Engineer: The target is CcdB, a toxin from Sphingomonadales. What is the site like?

Analyst: It spans several strands and their adjoining loops, mixing hydrophobic side chains with acidic ones.

Engineer: The target sequence is: MAQFDVFRLDADTMVVDVQSDFHEGLRSRLTVPVQEVDVAGHRAKTRLNPIVVMNGQNFVVMTEWAASVPDGLLRQPVGSLADHRDVIIGAFDMLLTGF

The starting binder is a nanobody, numbered sequentially rather than by an antibody scheme: QVQLVESGGGSVQAGGSLRLSCAASGNTFSLNAMGWFRQGPGKEREGVASILTKLGYTYYTDSVKGRFTISQDNAKNTIYLQMNSLKPEDTAMYFCAGLSNPYLNPKSERSFDYWGRGTQVTVSS

The predicted pose of the binder on its target:
């Protein structure tokens, strides 16, 4: 399990693990829901809810809906958003500080 | 909680157009998505179109892409479904639905926790 691994928690729920690997000893992980989106025809873009790409599909990061998940539910990642680290961390900066 | 009221259904000849409306009232700030589902005679209910109401991203089932457009007027807490080039296969009861839990998939019927009573659309050939 690594930071920015993506998990399908059930048929309708996908999350990205945003908790630093430095904190791997905790019994929970901070996660953020991601929703698959079609960006055609959509012009609005926010720093809080960035678009990321995994496995050729676009996802929106629902940063303000971050929640703690027991680490036992985070098994068999379906992909990684590590390539989007800076944009995801930037979304949290925006959430936490407004910058 | 949230109440959803559909309008705009009716009968139309194939090739025609209709515009459905769904007004949301009550605790509407809790909604993260709204959408349209339909159930034809003897069929299971299926997703037609949905929208992430805060962000504006839209979803469509393949059979309606290019013909139907979902849109919203946030000031009125209302979504619309513009249905063009209607076909007899589009005949169904159309339901408005609302989704409060942002973790859930806005394309999936089971994700939606608020439902309207439906409005009938009948397309004759």

Analyst: Its CDR2 and CDR3 loops make most of the contacts. All structures and binding outcomes here are computed, not measured.

Engineer: What does the mutant G56Y/S111K do?

Analyst: It is a poorer predicted binder. Position 56 in CDR2 only grazes the target's His42, and position 111 in CDR3 its Asp12, before and after. Meanwhile, the binder's Arg110 stops resting against Asp12. Either replacement could be responsible.

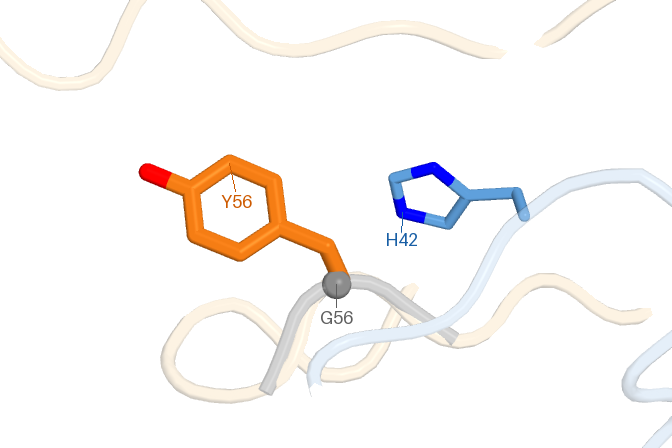
G56Y near the target's His42, with the old side chain gray, the new one orange and target residues blue. Here and below, any dashes link polar atoms that lie close in one sampled model; the discussion ignores those that don't recur across predictions.

Engineer: And Y57K, in CDR2?

Analyst: That gives a far poorer predicted binder, with no reliable placement. Tyr57 lies against the target's Val37, His42, Ile51 and Val60, a largely hydrophobic patch that probably suits a ring better than a charge.

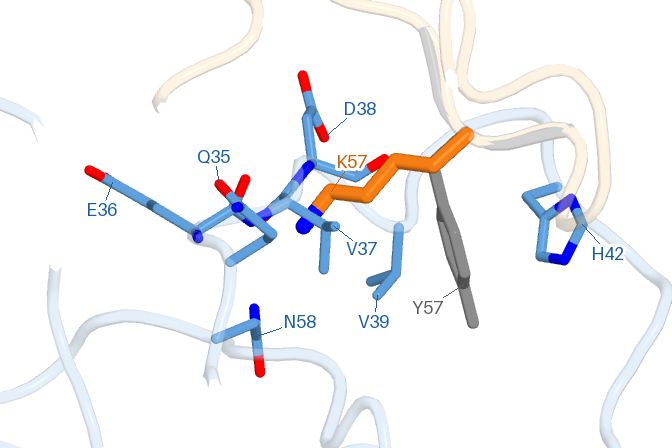
Y57K laid onto the earlier design's pose, near the target's Val37 and His42.

Engineer: What about N105T, in CDR3?

Analyst: This mutant is a better predicted binder and becomes the running best. Both residues lie against the target's Asp12 and make a backbone-to-backbone hydrogen bond with it, so the contacts don't explain the gain.

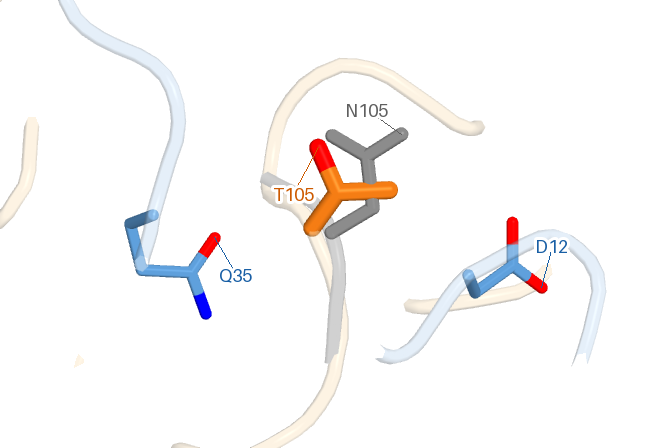
N105T with the target's Asp12 and Gln35.

Engineer: Suppose that threonine is replaced, with T105H.

Analyst: The result is a far poorer predicted binder. The backbone bond to the target's Asp12 disappears, along with the binder's Lys107 salt bridge to target Glu36 and its Arg110 packing against Asp12. The binder's Tyr103 gains hydrogen bonds to target Thr13 and Thr31, suggesting that the larger ring shifts the loop.

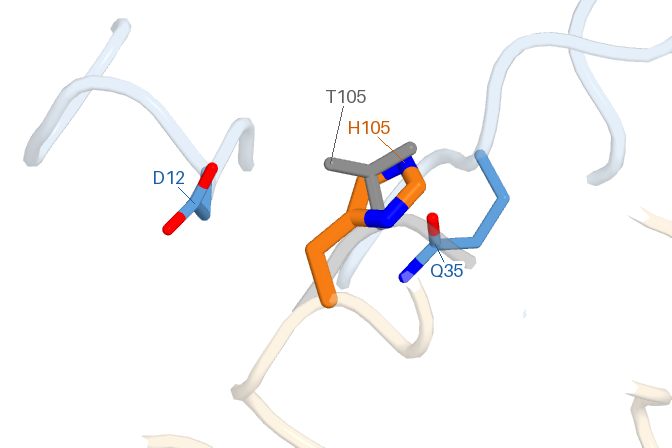
T105H with the target's Asp12 and Gln35.

Engineer: How does S111M fare?

Analyst: It makes a far poorer predicted binder, whose position on the target is uncertain. Ser111 only brushes the target's Asp12, so its contacts offer little explanation.

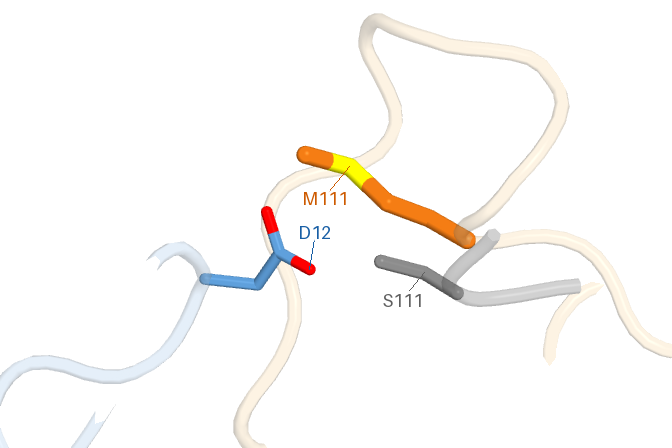
S111M near the target's Asp12.

Engineer: And P102W/T105R, both in CDR3?

Analyst: Together they yield a far poorer predicted binder, with no dependable bound arrangement. In the running best, Pro102 rests on the target's Trp65 and hydrogen-bonds through its backbone to Gln35, while Thr105 holds target Asp12. Either bulky newcomer might disrupt that fit.

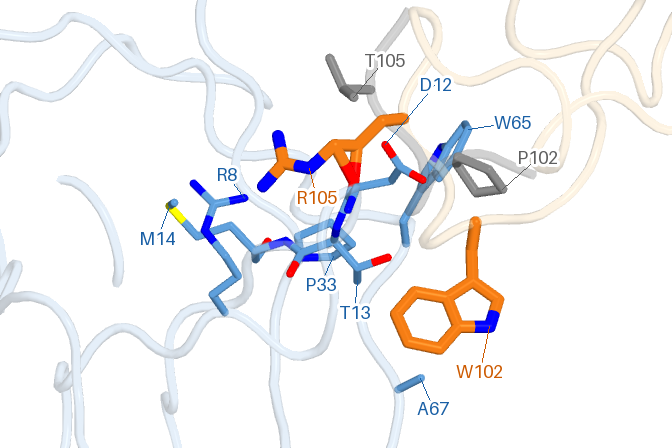
P102W/T105R near the target's Asp12, Pro33 and Trp65.

Engineer: What happens with P102F alone?

Analyst: It too is a far poorer predicted binder. Phenylalanine still meets the target's Trp65, but the backbone bond to Gln35 is gone. Proline restricts the backbone, and probably holds it in the shape that bond needs.

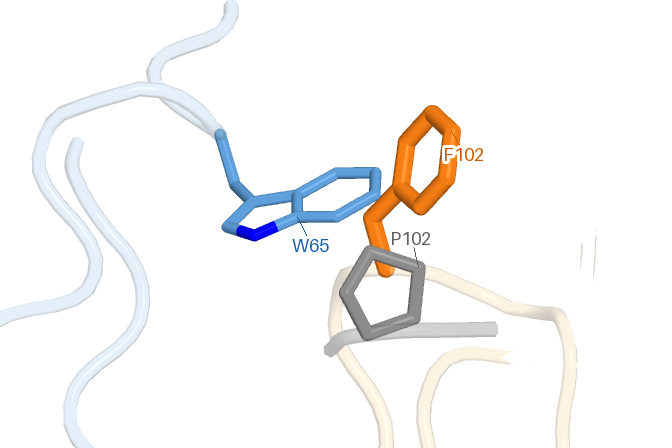
P102F beside the target's Trp65.

Engineer: What about L104K, in the same loop?

Analyst: A better predicted binder results, and it takes over as the running best. Lysine keeps leucine's backbone bond to the target's Gln35 and adds a salt bridge to Asp10. Pairing with that acidic residue likely accounts for the gain.

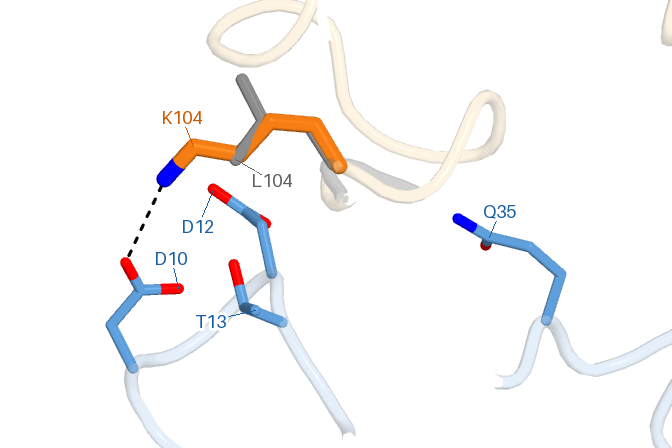
L104K with the target's Asp10, Asp12, Thr13 and Gln35.

Engineer: Does Y57F/Y59F change anything in CDR2?

Analyst: As a predicted binder it is about level with the running best, which stays. Phe57 gives up the target's His42 but still covers Val37, Ile51 and Val60. Phe59 keeps target Val37 while losing contact with Glu36, including a hydrogen bond to its backbone. Both hydroxyls seem dispensable.

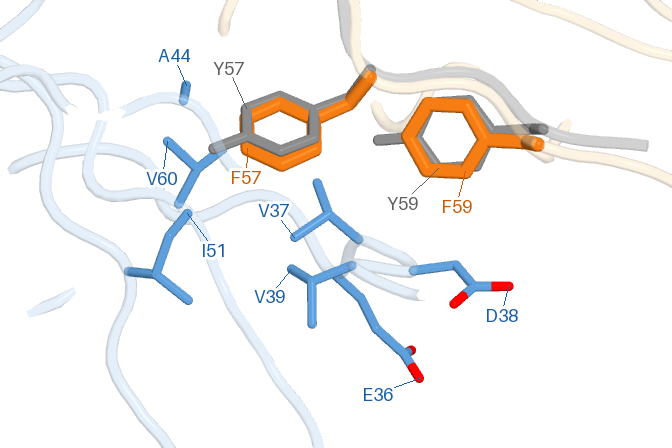
Y57F/Y59F near the target's Glu36, Val37, Ile51 and Val60.

Engineer: And Y103F, in CDR3?

Analyst: Predicted binding is essentially unchanged, so it isn't carried forward. Tyrosine's hydrogen bonds to the backbone of the target's Trp65 and Ala67 vanish, but phenylalanine still sits against Thr13, Val15 and Pro33, and now Ala67. The ring apparently matters more than the hydroxyl.

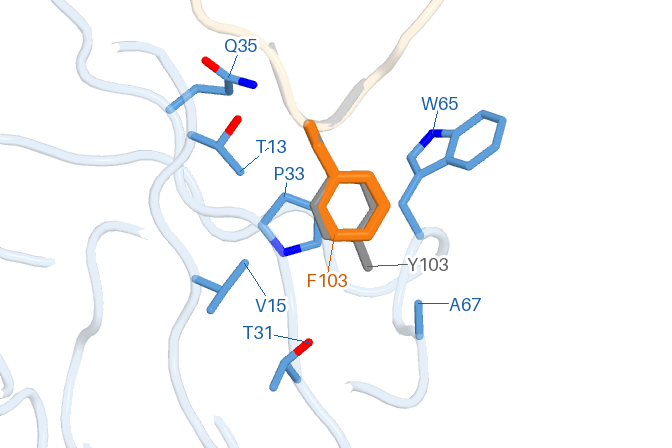
Y103F among the target's Thr13, Val15, Pro33 and Ala67.

Engineer: What does T105V do?

Analyst: The mutant is a far poorer predicted binder, although its packing and backbone bond with the target's Asp12 persist. Valine has a methyl where threonine has a hydroxyl, so polarity may matter beside that acid, but the contacts don't show why.

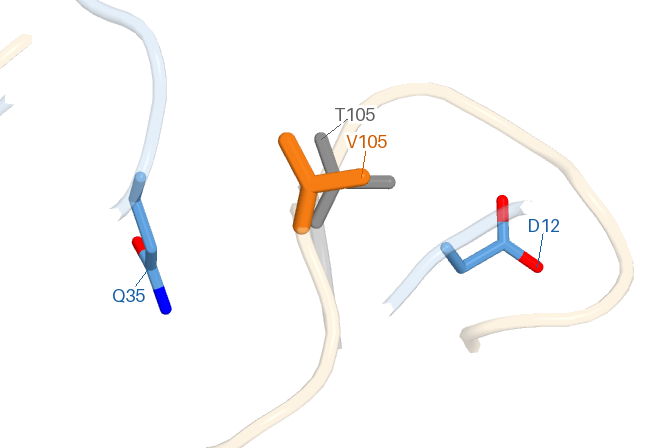
T105V with the target's Asp12 and Gln35.

Engineer: How about L55N, in CDR2?

Analyst: It comes out a poorer predicted binder. Leucine nestles against the target's Asn49, Val60 and Met62, whereas asparagine hardly reaches them. The binder's Thr58, Tyr60 and Lys65 gain polar links to target Asp38, which apparently don't make up for the lost hydrophobic contact.

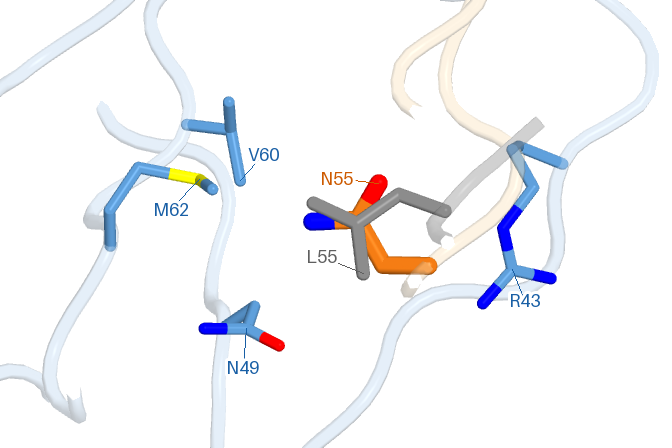
L55N near the target's Asn49, Val60 and Met62.

Engineer: And Y103E?

Analyst: Here we get a poorer predicted binder. Glutamate keeps only the target's Pro33, losing Thr13, Val15 and the bonds to the Trp65 and Ala67 backbone. Since phenylalanine is tolerated, the likely problem is trading a ring for a charge in a mostly nonpolar pocket.

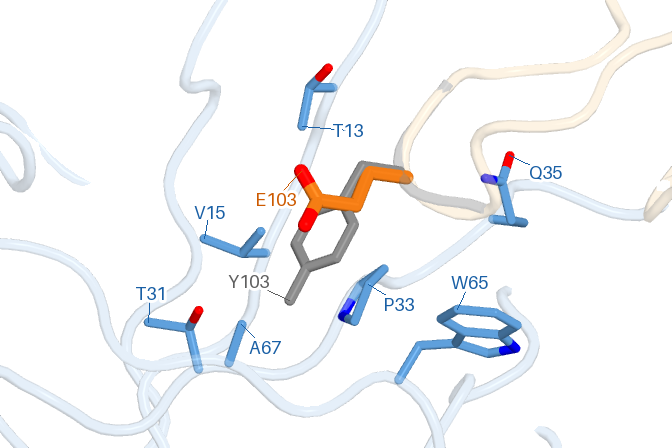
Y103E among the target's Thr13, Val15, Pro33 and Trp65.

Engineer: What does T105H do now that the binder carries Lys104?

Analyst: It is a poorer predicted binder, though less markedly than before. The backbone bond to the target's Asp12 survives, and the binder's Tyr103 picks up target Ala67. But the binder's Lys107 again loses its salt bridge to target Glu36, which may contribute to the decline.

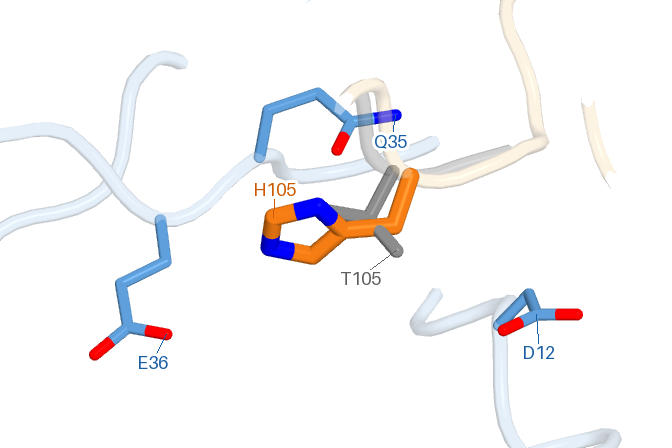
T105H with the target's Asp12, Gln35 and Glu36.

Engineer: What about Y59Q/Y103W?

Analyst: This pair makes a better predicted binder, and both replacements enter the running best. Trp103 keeps tyrosine's contacts with the target's Thr13, Val15 and Pro33 and its bond to the Trp65 backbone. It loses the bond to Ala67 but presses against Trp65, Ala67 and Val69.

Gln59 only skims the target's Glu36, Val37 and Asp38, giving up tyrosine's packing and hydrogen bond. Nearby, the backbones of the binder's Thr58 and Tyr60 bond to target Asp38, its Tyr57 reaches target Lys45, and its Leu55 leaves target Val60. A fuller pocket or a resettled CDR2 could each help, so neither replacement can take the credit.

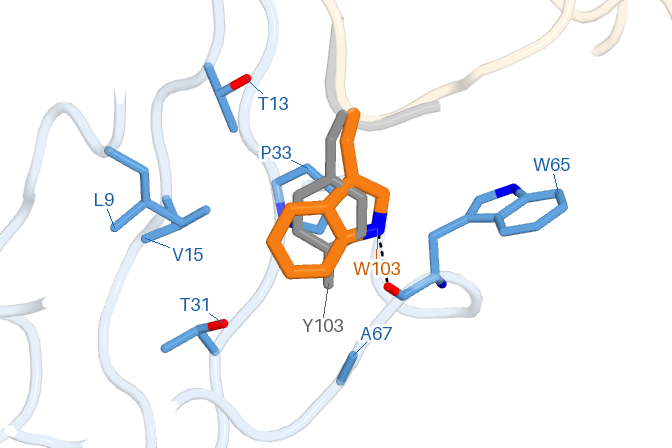
Y103W among the target's Thr13, Val15, Pro33, Trp65, Ala67 and Val69.

Engineer: How does T105H/R110Y compare?

Analyst: It is a far poorer predicted binder. His105 keeps the contacts with the target's Asp12, and both it and the binder's Gln59 gain hydrogen bonds to target Glu36. Tyr110, however, loses arginine's salt bridge and close fit with Asp12. That may be costly, but histidine is already unfavorable alone in earlier designs.

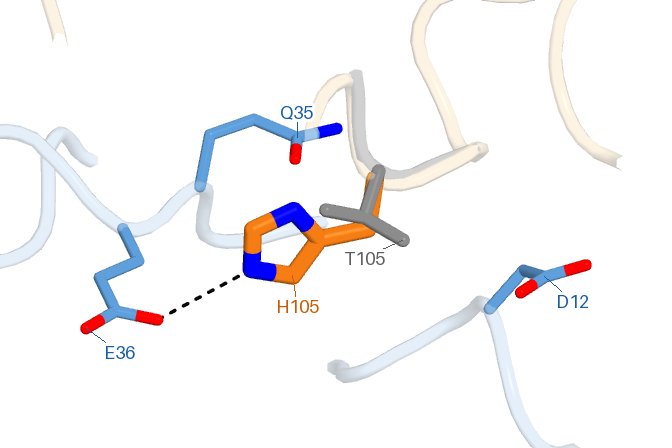
T105H with the target's Asp12, Gln35 and Glu36.

Engineer: And S108D/R110Y, both in CDR3?

Analyst: Again, the mutant is a far poorer predicted binder. Ser108's hydrogen bond to the target's Asp12 gives way to a negative charge beside that acid, and Tyr110 makes no lasting contact. The binder's Ser111 now bonds to Asp12, but its Thr58 and Tyr60 release target Asp38. Repulsion and the missing salt bridge are both plausible causes.

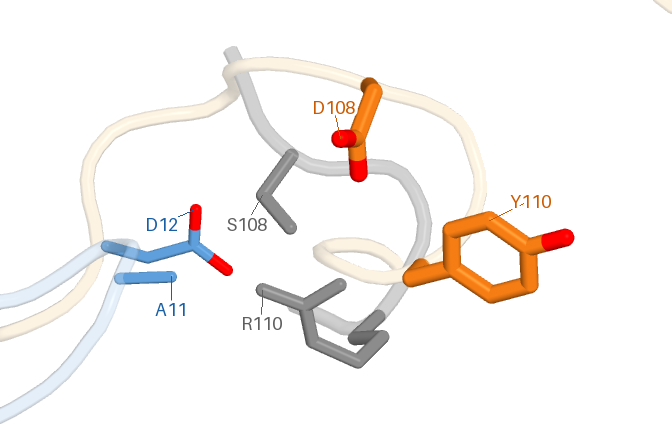
S108D/R110Y near the target's Ala11 and Asp12.

Engineer: What does K104V do?

Analyst: It leaves a far poorer predicted binder. Valine retains the backbone bond to the target's Gln35, but not lysine's salt bridge to Asp10 or its hydrogen bond to Thr13. Among other shifts, the binder's Lys65 loses its salt bridge to target Asp38. Like the comparison with leucine, this suggests that position 104 benefits from a long, positive side chain.

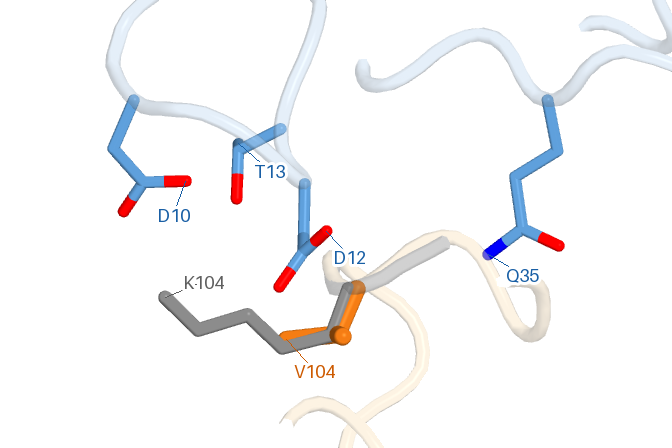
K104V with the target's Asp10, Asp12, Thr13 and Gln35.

Engineer: Which design is best overall?

Analyst: The one carrying Y59Q/Y103W/L104K/N105T. It is a far better predicted binder than the start, with a confidently modelled interface.

Its sequence is: QVQLVESGGGSVQAGGSLRLSCAASGNTFSLNAMGWFRQGPGKEREGVASILTKLGYTQYTDSVKGRFTISQDNAKNTIYLQMNSLKPEDTAMYFCAGLSNPWKTPKSERSFDYWGRGTQVTVSS

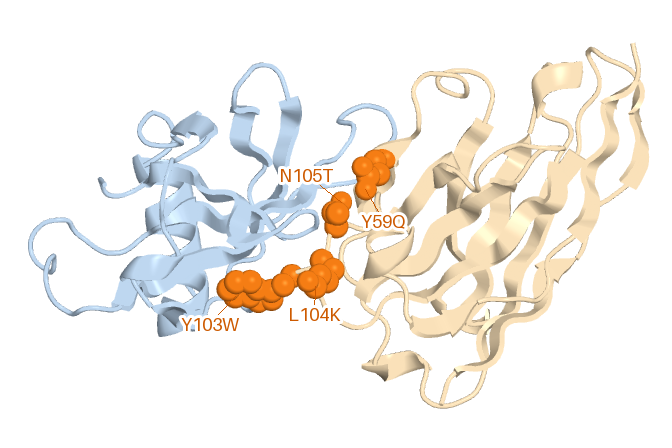
The final complex, with the target pale blue, the binder pale orange and side chains that differ from the start as orange spheres.

Engineer: So what does this target want from a binder?

Analyst: In CDR3, the predictions favor proline at 102, an aromatic ring at 103 over the target's Val15 and Pro33, and a small polar residue at 105, with threonine the best tried. They also favor partners for the target's acids: the binder's Lys104 for Asp10, Lys107 for Glu36, and Ser108 and Arg110 for Asp12, though those last three are never varied singly.

In CDR2, they favor leucine at 55 and an aromatic ring at 57 against the target's hydrophobic residues. The final design also holds target Asp38 through the backbones of the binder's Thr58 and Tyr60 and its framework Lys65.

They disfavor lysine at 57, glutamate at 103, valine at 104 or 105, histidine at 105, and bulky replacements at 102 or 111. An acid beside the target's Asp12 is probably best avoided too.